The target is a SAV-6107-like HEPN domain-containing protein from Actinomycetota.

Target sequence: MTTGNAIETKVVVDAHRLLDQAIRIADDGDLVADRAERYRLYYLAALRTAGAALAVLESRRRAPRGQRNAWVRLGAQGSTAPESGVERFADFFAAHSVVRQRIETGLVHDVEQAAVARLRVGLTDFIATTESILADYEQGKASSESRTA

Starting minibinder: DEAQREIRELRRRFRRVRRNRDPEAVERGLVAILLGIAYLEENYPPNDEANRMLEELRRAAKALRRRLRARQ

All structures and outcomes here are computed predictions, and none has been checked by experiment.

## Variant 1: A38W+N51L

A38W+N51L is a far poorer predicted binder than the starting design. In the binder's second helix, A38 makes a backbone hydrogen bond to target R100. Tryptophan trades it for packing against R100 and Q101, while binder E42 loses contact with target N69 and W71, perhaps displaced by the bulky ring. Binder position 51 rests against target R48 either way.

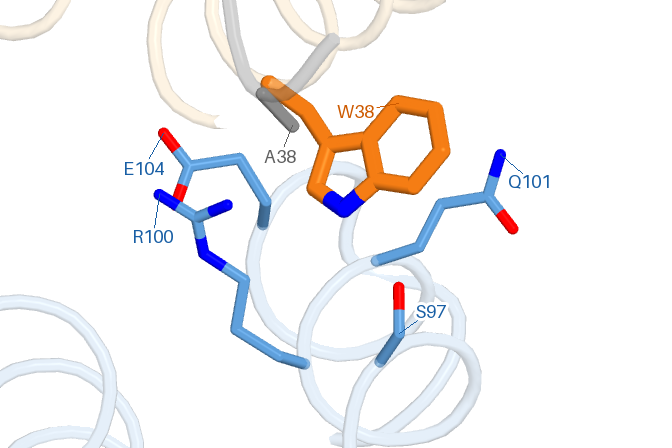
A38W, with the old side chain in gray, the new one in orange, and target S97, R100, Q101 and E104 in blue. Each close-up shows one of several predicted models, with close polar atoms joined by dashes; the discussion ignores those that don't recur across predictions.

## Variant 2: A38D+Y44P

With A38D+Y44P, computed binding goes down. The aspartate keeps the backbone hydrogen bond and adds a salt bridge to target R100, but it also sits near target E104, where repulsion may offset the gain. Binder loop position 44 only grazes the target, though proline could constrain the loop's shape.

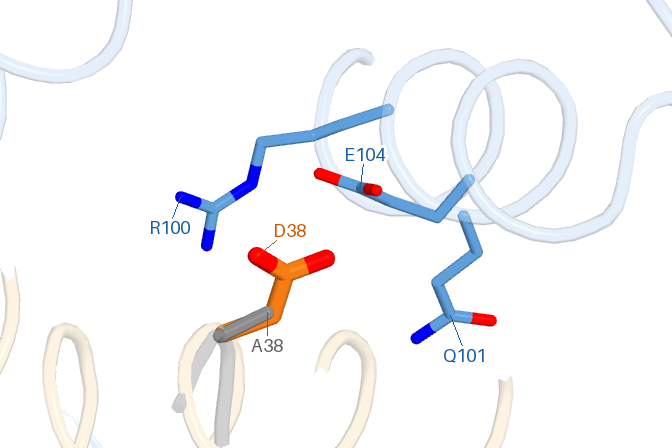
A38D beside target R100, Q101 and E104.

## Variant 3: E41D+E42Q

E41D+E42Q is predicted to impair binding severely. Near the end of the binder's second helix, D41 retains the salt bridge to target R100. Neutral Q42 gives up its own, along with contacts to target N69 and W71. The missing charge is a plausible cause, although the two mutations cannot be separated.

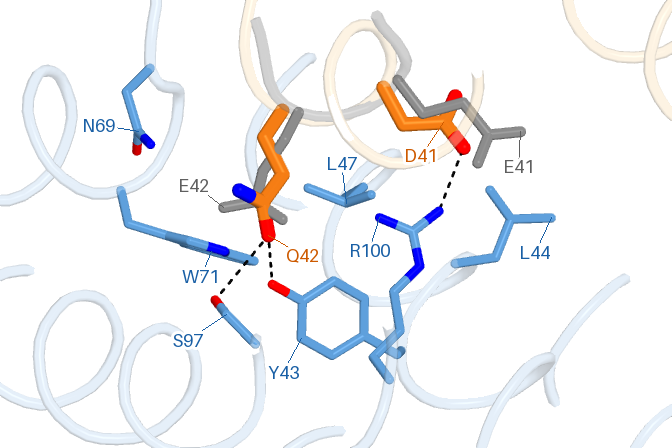
E41D+E42Q among target Y43, L47, N69, W71, S97 and R100.

## Variant 4: E42D+N47T

Predicted binding is reduced by E42D+N47T. The shorter acid still bonds to target Y43, S97 and R100, but no longer reaches L47, N69 or W71. Binder loop position 47 makes no lasting contact before or after.

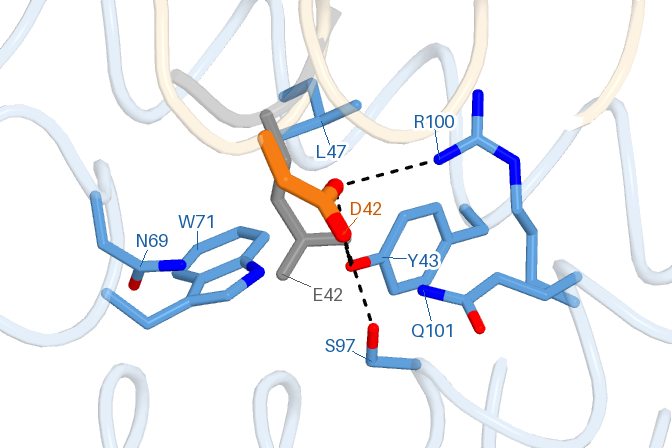
E42D with target Y43, L47, N69, W71, S97 and R100.

## Variant 5: A38Q+E41H

A38Q+E41H gives a predicted loss. Binder Q38 finds hydrogen bonds to target S97, while H41 leans on target L44 and forfeits glutamate's salt bridge to R100. The new neutral contacts may be a poor exchange for that charge pair.

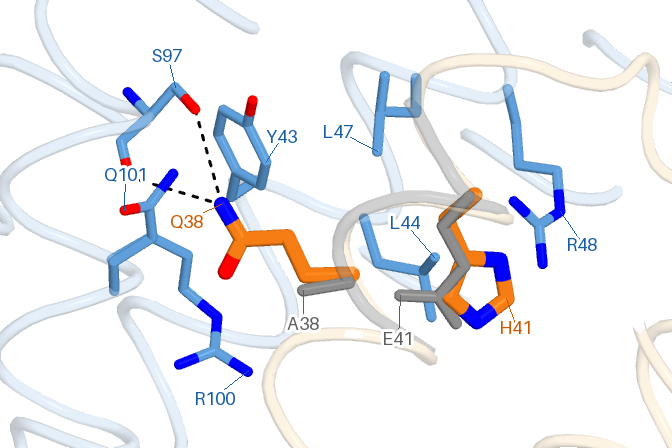
A38Q+E41H near target L44, S97 and R100.

## Variant 6: P46E+R58V

P46E+R58V is a better predicted binder and becomes the best design so far. In the binder's loop, E46 swaps proline's packing against target L18 for a salt bridge to R73, despite lying near target E58. In the third helix, V58 gives up a salt bridge to target E104 but removes a positive charge from beside target R40 and R100. Both mutations plausibly suit this arginine-rich surface, and both carry forward.

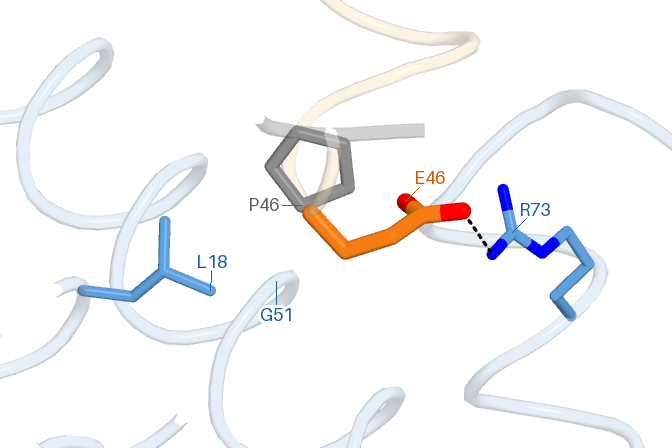
P46E with target L18, G51 and R73.

## Variant 7: E41I+E55H

Computed binding drops sharply with E41I+E55H. Isoleucine lies against target L47 but cannot replace the salt bridge to R100, and binder position 55 hardly meets the target in either form. Removing two acids probably weakens attraction to the positive surface.

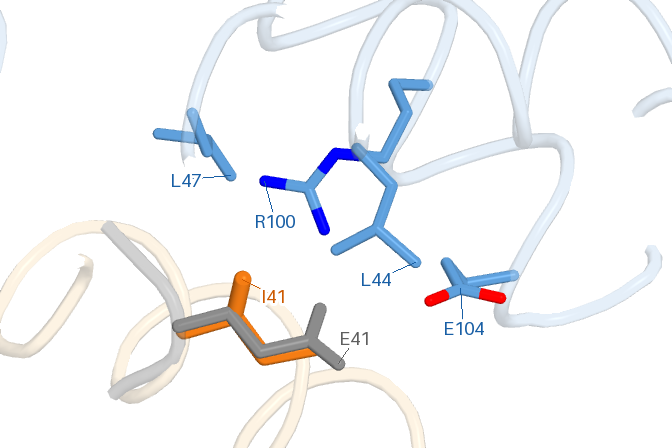
E41I beside target L44, L47, R100 and E104.

## Variant 8: E2F+P45T

E2F+P45T leaves predicted binding essentially unchanged and is not kept. The binder's first helix loses a salt bridge to target R68, and T45 retains only the target L47 part of proline's packing. New salt bridges from binder E55 and K62 to target R40 and E37 may compensate.

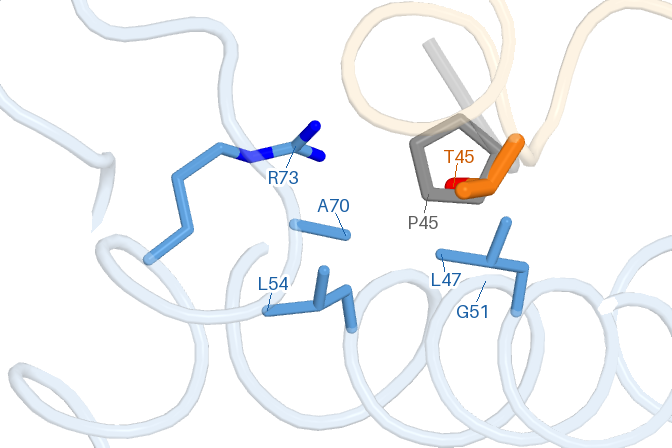
P45T near target L47, G51 and A70.

## Variant 9: E46R+E55M

E46R+E55M is a poorer predicted binder. Binder R46 packs against target L18, G51 and A55, but the salt bridge to R73 becomes a meeting of like charges, which may outweigh the packing. Binder M55 finds no stable partner.

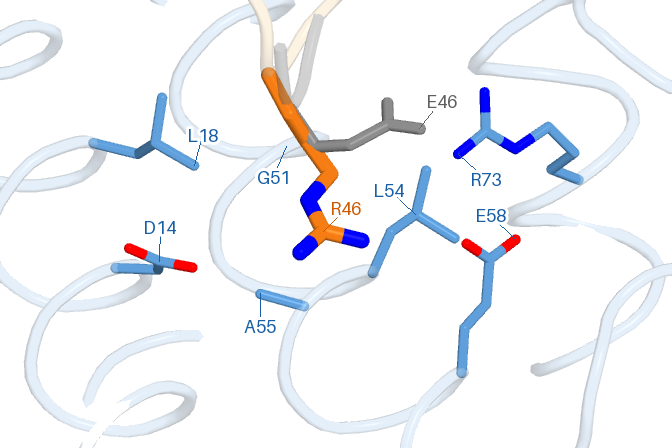
E46R among target L18, G51, A55 and R73.

## Variant 10: E42D+R65L

E42D+R65L is predicted to improve binding, and both mutations join the best design so far. Binder D42 keeps the hydrogen bonds to target Y43, S97 and A70, and forms a salt bridge to R100 that E42 lacks in this background. In the third helix, L65 loses arginine's hydrogen bond to the backbone of target T105.

E42D was also part of the predicted loss in variant 4, so aspartate is not simply better here. The accompanying mutation or the changed background may make the difference.

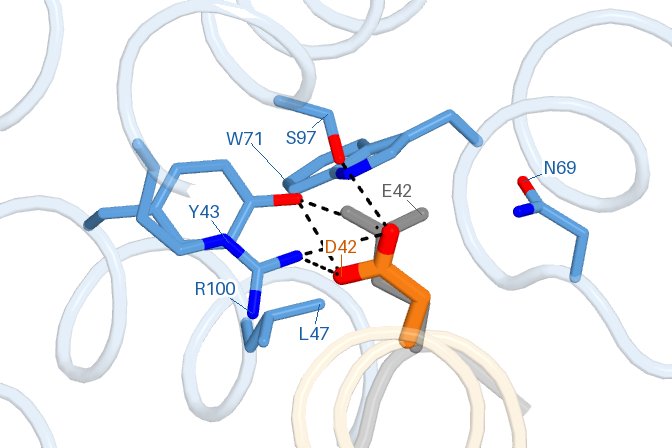
E42D beside target Y43, N69, S97 and R100.

## Variant 11: A38N+N47T

Predicted binding holds steady with A38N+N47T, and neither mutation is kept. Binder N38 exchanges the backbone hydrogen bond to target R100 for a hydrogen bond to E104, apparently an even trade. Binder T47 has no regular contact with the target.

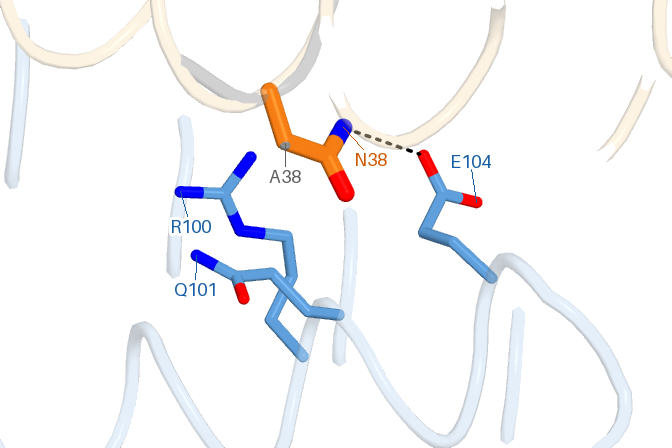
A38N with target R100, Q101 and E104.

## Variant 12: I33V+N43S

I33V+N43S makes little difference to computed binding and is set aside. Binder position 33 lies outside the interface, while S43 loses asparagine's packing against target R68 and hydrogen bond to the N69 backbone. Binder E46 also loses its salt bridge, but E6 and Y39 pick up target R68, possibly restoring the balance.

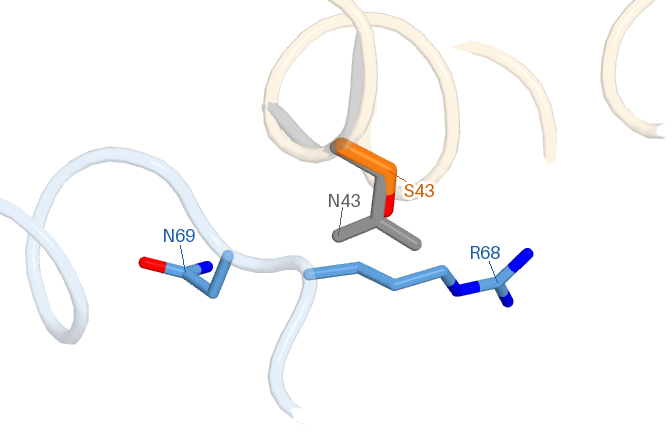
N43S beside target R68 and N69.

## Variant 13: E46P+N47T

E46P+N47T brings a large predicted loss. Restoring proline replaces the salt bridge to target R73 with packing against R48, and neighboring binder P45 leaves target L47 and A70. Since N47T was tolerated in variant 11, the proline is the likelier cause.

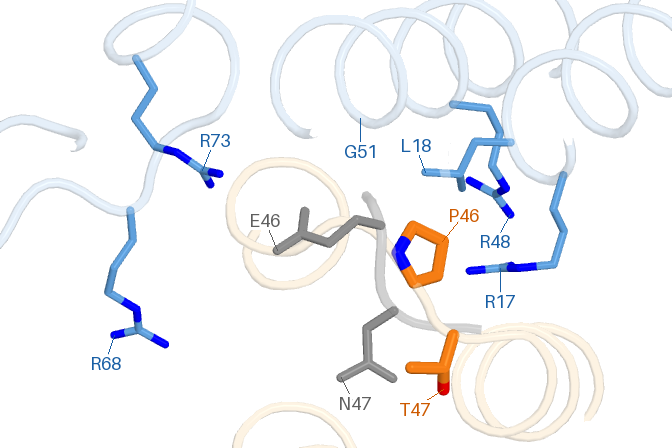
E46P+N47T near target L18, R48, G51 and R73.

## Variant 14: E41N+E46P

With E41N+E46P, predicted binding is greatly reduced. The two positions lose their salt bridges to target R100 and R73, and binder D42 loses its hydrogen bonds to target Y43 and S97. New contacts with target Q21, L44 and R48 suggest that this segment shifts into a less favorable position.

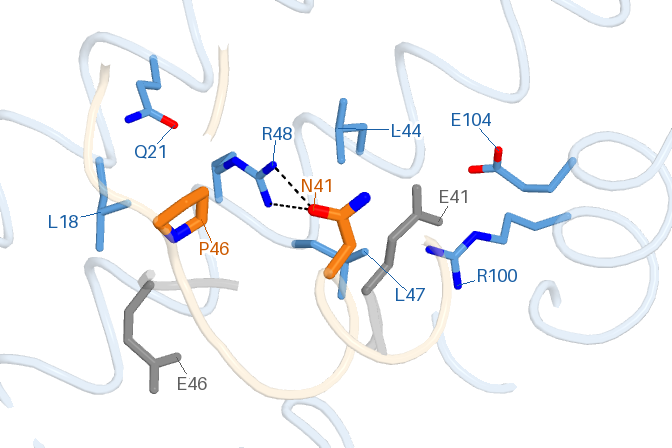
E41N+E46P among target Q21, L44, R48 and R100.

## Variant 15: N43Q+E46L

N43Q+E46L is a much poorer predicted binder. Binder Q43 stays against target R68 but drops the hydrogen bond to N69. Leucine cannot pair with target R73, and binder P45 again slips off target L47, suggesting that the damage in this loop is not peculiar to proline.

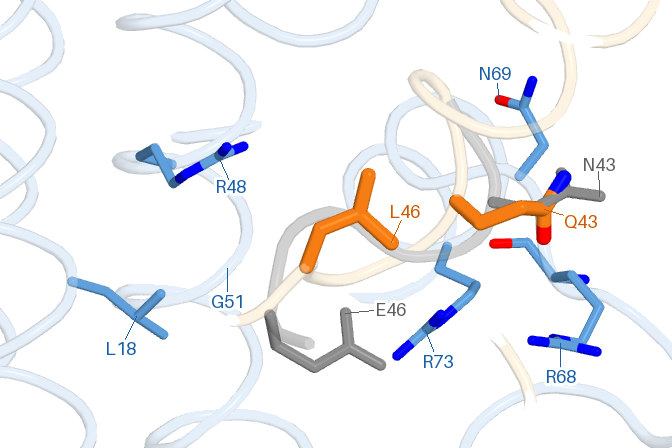
N43Q+E46L with target R48, R68, N69 and R73.

## Variant 16: A38N+N43S

Computed binding stays level with A38N+N43S, so the pair is not adopted. As before, binder N38 bonds to target E104, S43 largely withdraws, and binder E6 and Y39 engage target R68. The salt bridge from binder E46 to target R73 again disappears at no evident cost, so that contact alone cannot explain the preference for glutamate.

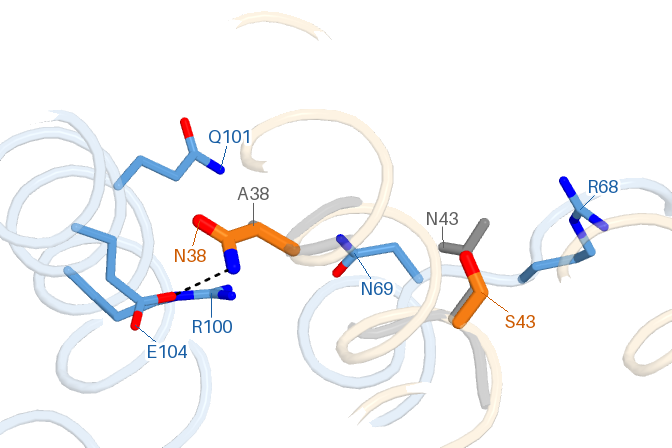
A38N+N43S near target R68, N69, R100 and E104.

## Variant 17: Y39H+V58R

Y39H+V58R produces no clear predicted gain or loss and is not kept. The restored arginine forms salt bridges with target E37 and E104 but sits close to target R40, so attraction and repulsion may cancel. Binder H39 makes no persistent contact. This hints that P46E mattered more than R58V in variant 6.

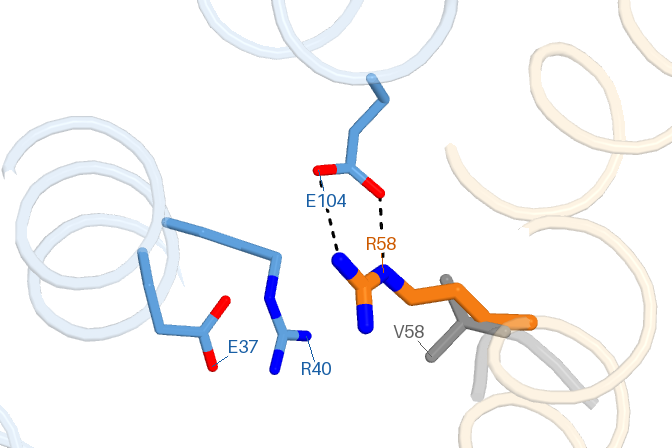
V58R beside target E37, R40 and E104.

## Variant 18: V31L+N43Q

For V31L+N43Q, predicted binding is about the same, and the best design so far stands. Binder positions 31 and 34 loosen their contact with target T105, while Q43 preserves asparagine's contacts with target R68 and N69. Tolerance of glutamine here points to E46L as the main problem in variant 15.

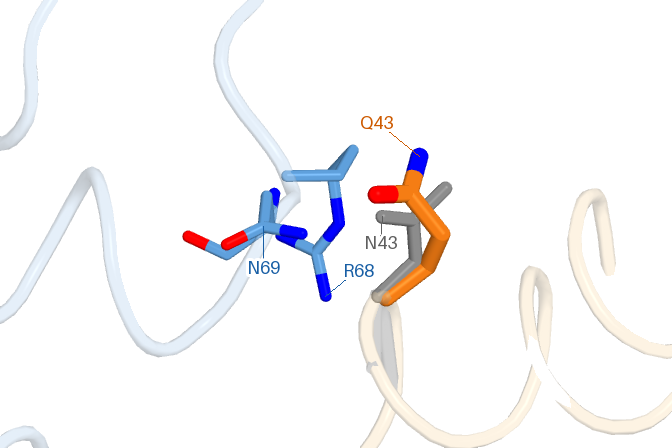
N43Q with target R68 and N69.

## What this target wants

The best design overall is variant 10, which carries E42D+P46E+R58V+R65L. It is a far better predicted binder than the start, and its interface is modelled with confidence.

Final sequence: DEAQREIRELRRRFRRVRRNRDPEAVERGLVAILLGIAYLEDNYPENDEANRMLEELVRAAKALLRRLRARQ

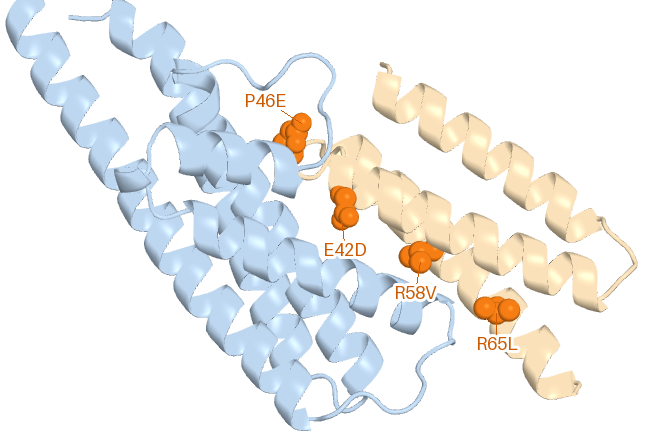
The final complex, with the target in pale blue, the binder in pale orange and side chains that differ from the start as orange spheres.

The predictions favor acids at the end of the binder's second helix and in the following loop. Binder E41 and D42 pair with target R100, and D42 also hydrogen bonds to target Y43, S97 and A70. Which acid suits position 42 appears to depend on context. Glutamate is favored at binder position 46, near target R73, possibly for loop shape as well as charge.

Around this core, binder V31, L34 and L35 provide nonpolar packing against target T105, P45 rests on target L47, G51 and A70, and binder D48 pairs with target R17. Alanine or asparagine fits position 38, while position 43 accepts asparagine, serine or glutamine.

The predictions argue against replacing binder E41, neutralizing position 42, putting arginine, proline or leucine at 46, or putting tryptophan, aspartate or glutamine at 38. Because every variant changes two residues, each of these single-position preferences remains an inference.